A nanobody against nicotine blue oxidoreductase

The surface this nanobody covers on nicotine blue oxidoreductase (nboR), from Paenarthrobacter nicotinovorans, is a patchwork of helices and loops, where arginines and aspartates lie beside nonpolar side chains. All structures and outcomes here are computed rather than measured, so each verdict is a prediction of binding based on a modelled interface.

Target sequence: MGDTDLPCVTGVLLAAGAGKRLGRGPKALLPYRGRTLVEDAAETMLVGGCHEVVIVLGANAQAVCARANLEPYRIVVNHDWSSGMGSSYLAGDAAAHTKNHILVALVDQPGLSVTTVGRLLVSHRPGRISSAAYSSLDSPRVLRRGHPMVIDAGLRPAVASTVSGDAGARVFLRQKPWLVDLIDCSDESTGEDVDTVEQMYRLL

Starting nanobody sequence: EVQLLESGGGEVQPGGSLRLSCAASGFTFSSYAISWYRQAPGKQREWVSYITSGGSTWYAESVKGRFTISRDNAKNTLYLQMSSLRAEDTAVYYCAREDEYKFWFTDYFDIWGQGTLVTVKP

Residues are numbered sequentially along each chain, not by an antibody scheme. Each round makes one mutation in the template, the best nanobody so far.

Round 1. Gly54, in the binder's CDR2, only grazes the target's Asp166. What does Gly54→His do?

Result: The mutation is predicted to be tolerated, and the template stays as it is. The pose shifts, but histidine makes little more contact with Asp166 than glycine does, which suggests that the added ring has little to engage.

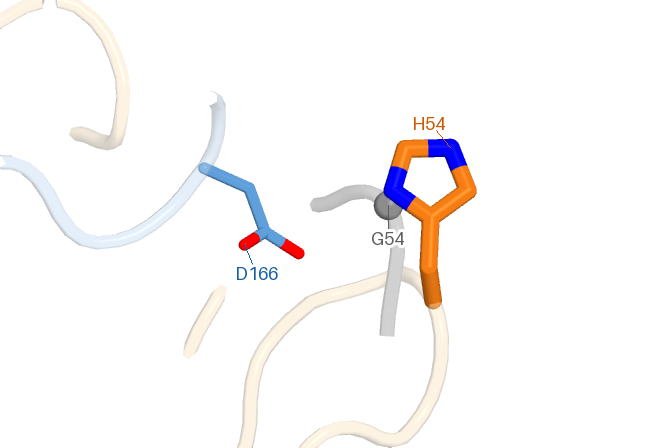
Gly54→His near target Asp166, with the old residue in gray, the new side chain in orange and the target in blue. These views use one predicted model apiece and draw its polar contacts as dashes; a bond that most other predictions lack is treated as absent in the text.

Round 2. Phe103, in CDR3, rests against the target's Met85, Tyr89, Gly168 and Ala169. How does Phe103→Ala fare?

Result: The calculation has no clear preference, so the template is unchanged. In a shifted pose, Ala103 touches target Arg170 and hydrogen-bonds to it through the backbone, while binder Lys102 loses its own backbone bond to that arginine. The aromatic ring appears dispensable despite its contacts.

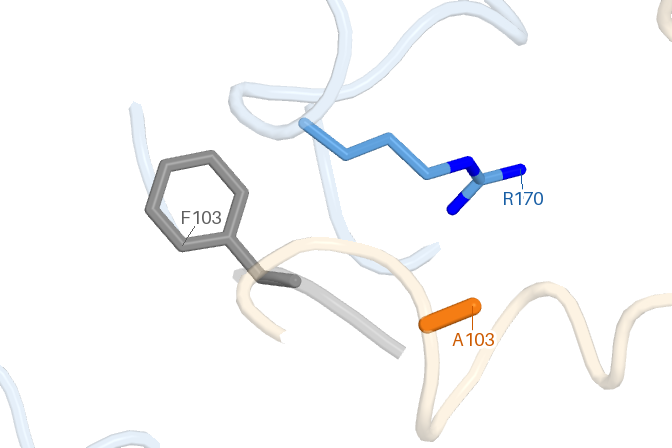
Phe103→Ala beside target Arg170, with the old binder laid onto the new pose.

Round 3. The template's Phe103 still lies on the patch around target Met85 and Tyr89. What follows from Phe103→Gly?

Result: Glycine is favored by the calculation, and this variant becomes the template. The backbone hydrogen bond to target Arg170 passes from Lys102 to Gly103, and binder Phe105 gains contacts with the target's Leu14 and Leu106. Since alanine also removes the ring but brings no benefit, the gain may come from glycine's backbone freedom or minimal size, which could let the neighboring residues settle better.

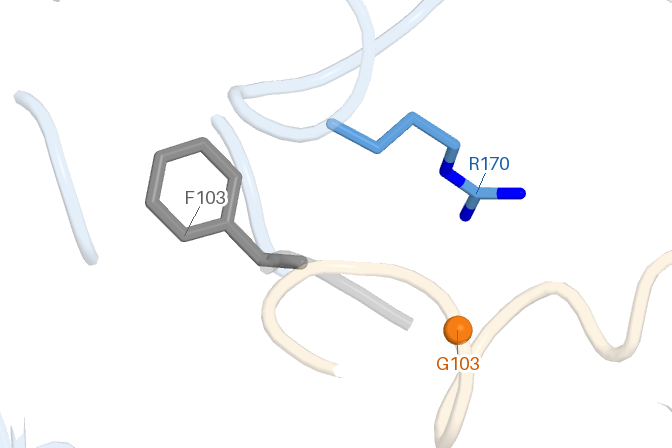
Phe103→Gly beside target Arg170, with the old binder superimposed on the new pose.

Round 4. Trp58, in CDR2, covers the target's Ala167 and Val171. What is the effect of Trp58→His?

Result: It is predicted to be damaging and is not kept. His58 touches the same two residues, but binder Tyr50 loses its packing against target Arg170 and Val171. A smaller, more polar ring may be a poorer cover for this nonpolar spot and a poorer support for Tyr50.

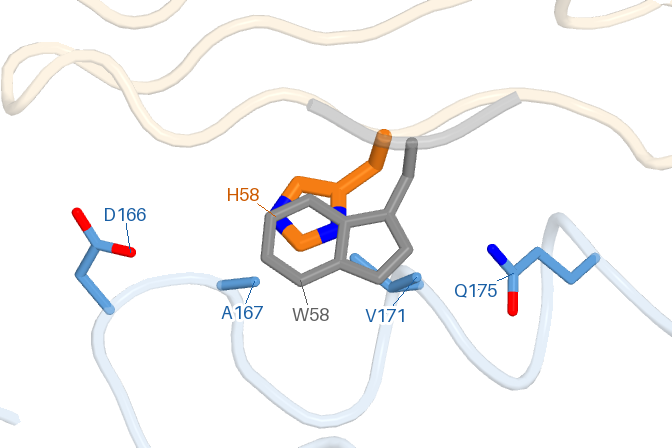
Trp58→His with target Asp166, Ala167, Val171 and Gln175.

Round 5. With Trp58 lying over target Ala167 and Val171, how does Trp58→Pro compare?

Result: Proline is probably disfavored by the calculation, and tryptophan stays. Pro58 reaches Val171 but not Ala167, and binder Thr52 loses its hold on target Asp166, although new contacts form elsewhere. Proline's short, rigid ring may cover too little surface and disturb CDR2.

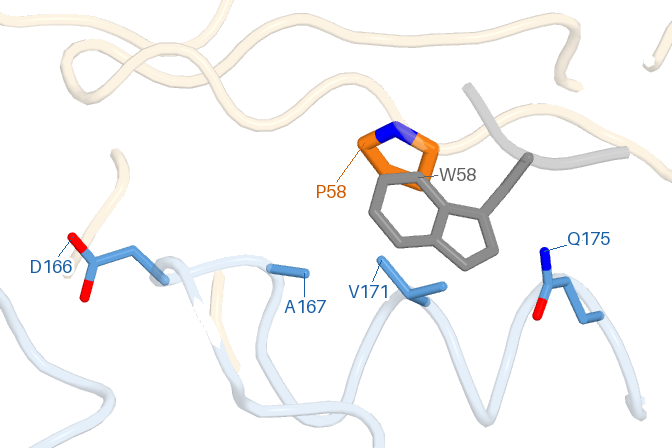
Trp58→Pro with target Asp166, Ala167, Val171 and Gln175.

Round 6. What happens when Trp58→Leu puts a branched aliphatic side chain in place of the ring on target Ala167 and Val171?

Result: The calculation disfavors leucine, so the template stands. No reliable pose emerges, leaving no contacts from which to explain the loss.

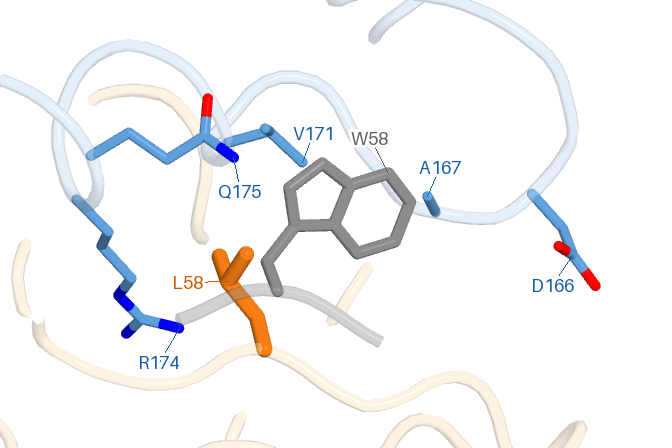
Trp58→Leu with target Asp166, Ala167, Val171, Arg174 and Gln175.

Round 7. Trp58→Tyr exchanges the indole on target Ala167 and Val171 for a phenol. Which way does the prediction go?

Result: Tyrosine is predicted to be advantageous and joins Gly103 in the template. It keeps both nonpolar contacts and adds a hydrogen bond to target Asp166. In CDR3, Phe105 trades target Leu14 for His147. Taken together, the variants at position 58 suggest that a sizable aromatic ring suits the site, especially one with a polar group that reaches the aspartate.

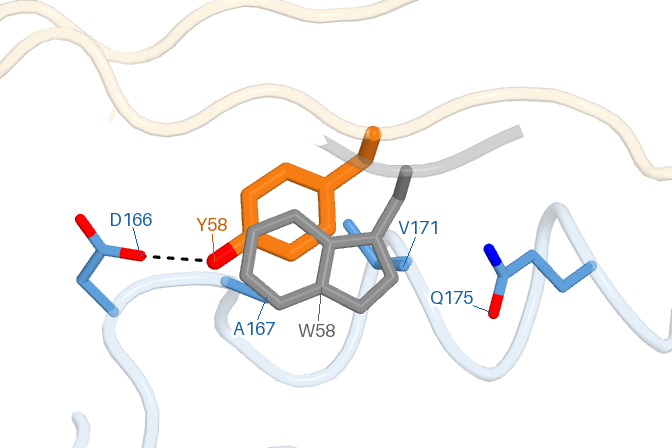
Trp58→Tyr with target Asp166, Ala167, Val171 and Gln175.

Round 8. Lys102, in CDR3, lies against target Asp195 and forms a salt bridge with it. What does Lys102→His do?

Result: This mutation is disfavored by the calculation, and lysine remains. His102 touches and hydrogen-bonds to target Asp193, but the salt bridge is gone, as are hydrogen bonds elsewhere to the target's Arg170, Arg174 and Gln175. Histidine is shorter and mostly uncharged, so it is likely a poorer partner for this acidic loop.

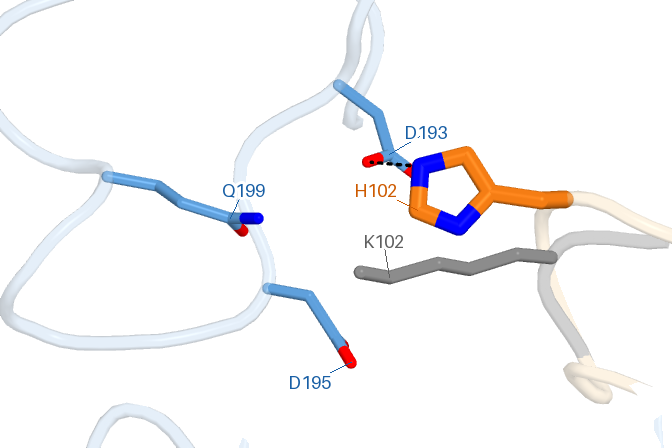
Lys102→His with target Asp193, Asp195 and Gln199.

Round 9. Thr52, in CDR2, sits against target Asp166 and hydrogen-bonds to it. How does Thr52→His fare?

Result: The prediction is essentially unchanged, and the mutation is not carried forward. His52 still touches Asp166 but bonds to its backbone. Binder Tyr58 gains a hydrogen bond to the backbone of target Gly165, while binder Tyr37 and Tyr50 lose theirs to target Arg174 and Arg170. The gains and losses may cancel.

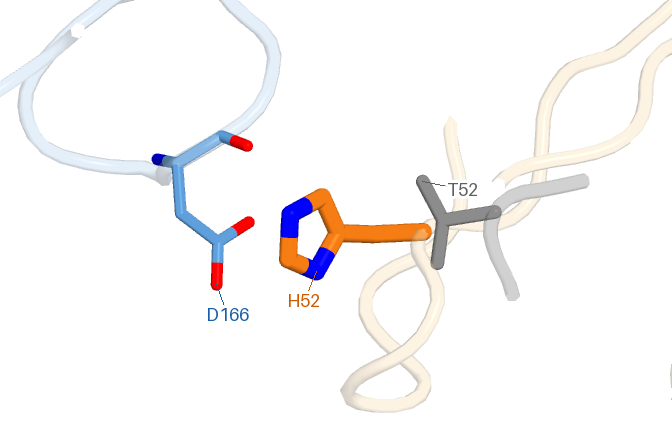
Thr52→His beside target Asp166.

Round 10. In the current template, Trp104 of CDR3 nestles among the target's Met85, Gly86, Tyr89, Val163, Gly168 and Ala169, much of which Phe103 covers in the starting design. Its backbone also bonds to those of target Ala169 and Arg170. What comes of Trp104→His?

Result: It is predicted to be severely damaging, and the template keeps tryptophan. The pose shifts, and His104 leaves the nonpolar patch to hydrogen-bond with target Asp193 and Asp195, retaining a backbone bond to Arg170. These polar contacts apparently cannot replace the broad packing of the indole.

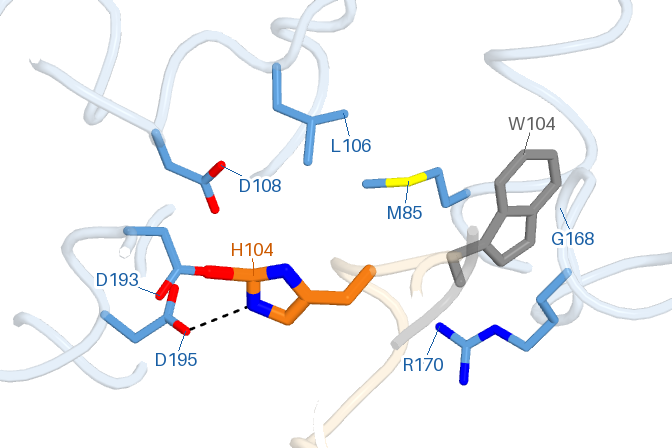
Trp104→His with target residues including Met85, Gly168, Arg170, Asp193 and Asp195.

Round 11. Binder Thr52 both touches and hydrogen-bonds to target Asp166. What is the effect of Thr52→Ser?

Result: The calculation favors serine, which enters the template alongside Tyr58 and Gly103. Ser52 keeps the hydrogen bond without pressing against Asp166, and binder Lys102 gains a salt bridge to target Asp193. Dropping the methyl group may ease the hydroxyl's fit, but the bulkier histidine is tolerated here, so size alone does not explain the result.

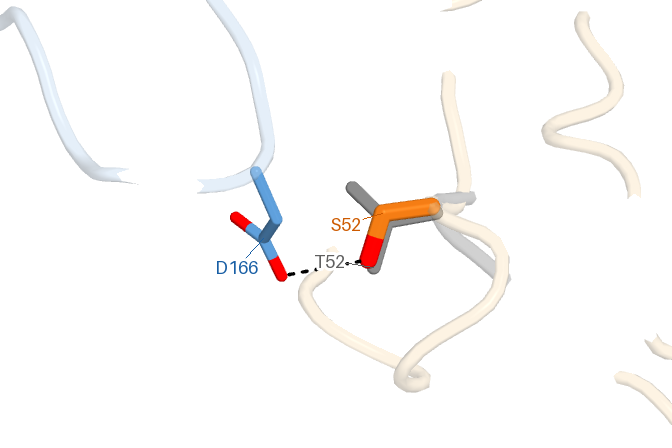
Thr52→Ser beside target Asp166.

Round 12. Glu100, in CDR3, hydrogen-bonds to target Arg170 through its backbone. How does Glu100→Trp compare?

Result: Tryptophan is strongly disfavored by the calculation and is set aside. The modelled pose is too uncertain for contacts to explain why. The added bulk or the lost charge might upset the loop, even though the original contact uses only the backbone.

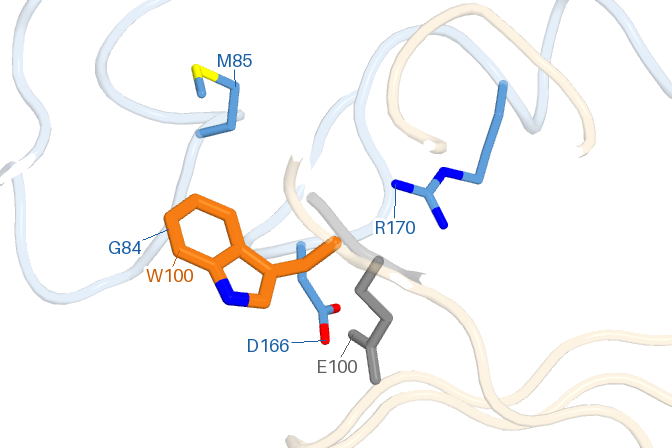
Glu100→Trp with target Gly84, Met85, Asp166 and Arg170.

Round 13. Tyr50, in CDR2, leans on the target's Ala167 and Arg170 and hydrogen-bonds to the arginine. What does Tyr50→Glu do?

Result: Glutamate is predicted to be tolerated but offers no advantage, so tyrosine stays. Glu50 forms salt bridges with target Arg170 and Arg174, while binder Ser52 and Ser56 lose their hydrogen bonds to target Asp166, and binder Ser35 loses its bond to Arg174. The new charge pairing seems only to repay what is lost.

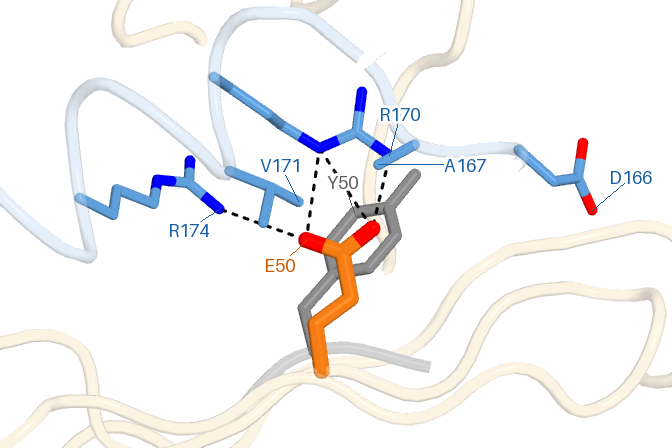
Tyr50→Glu with target Asp166, Ala167, Arg170, Val171 and Arg174.

Round 14. From the same Tyr50, in contact with target Ala167 and Arg170, what follows from Tyr50→Val?

Result: The calculation heavily disfavors valine, and the template is unchanged. Val50 makes only glancing contact with target Val171 and Arg174, and binder Ser35 and Tyr37 lose their hydrogen bonds to Arg174. Tyrosine and glutamate can both bring a polar group to Arg170, whereas valine is probably too short and nonpolar to serve.

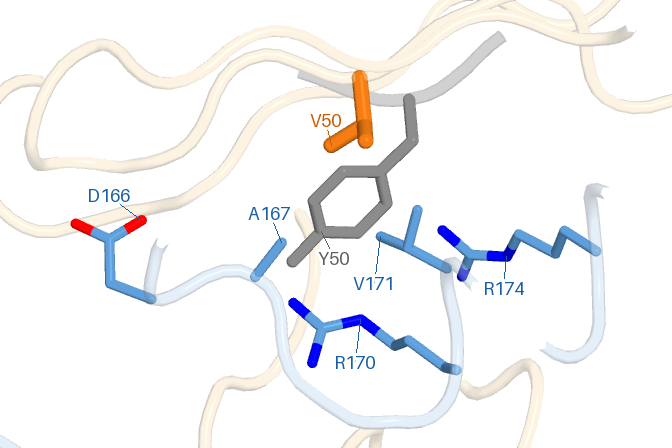
Tyr50→Val with target Asp166, Ala167, Arg170, Val171 and Arg174.

The best design overall carries Thr52→Ser/Trp58→Tyr/Phe103→Gly. The calculation strongly favors it over the starting nanobody, and its interface is predicted with moderate confidence.

Final nanobody sequence: EVQLLESGGGEVQPGGSLRLSCAASGFTFSSYAISWYRQAPGKQREWVSYISSGGSTYYAESVKGRFTISRDNAKNTLYLQMSSLRAEDTAVYYCAREDEYKGWFTDYFDIWGQGTLVTVKP

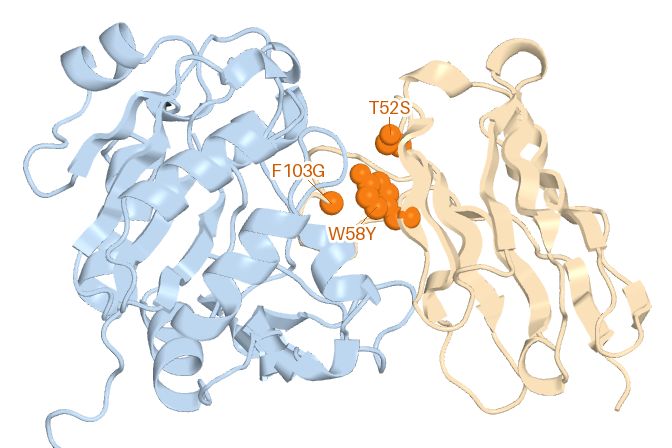
The whole final complex, with the target in pale blue, the binder in pale orange and the side chains that differ from the start as orange spheres.

Against this target, the predictions favor a CDR3 with a large aromatic side chain at position 104, covering the patch around target Met85 and Tyr89. They prefer glycine at 103 and a long, positive side chain at 102, facing target Asp193 and Asp195. In the model, binder Phe105 also covers target Leu106 and Met149, and binder Glu98 and Asp107 pair with target Arg174 and Arg145 respectively, though these positions are untested.

In CDR2, the predictions favor serine at 52 and tyrosine at 58, both bonding to target Asp166, with the tyrosine ring over Ala167 and Val171. Position 50 appears to need a polar group that reaches target Arg170. The choices they weigh against most are valine at 50, tryptophan at 100 and histidine at 104, followed by histidine at 102 and by histidine, leucine and probably proline at 58.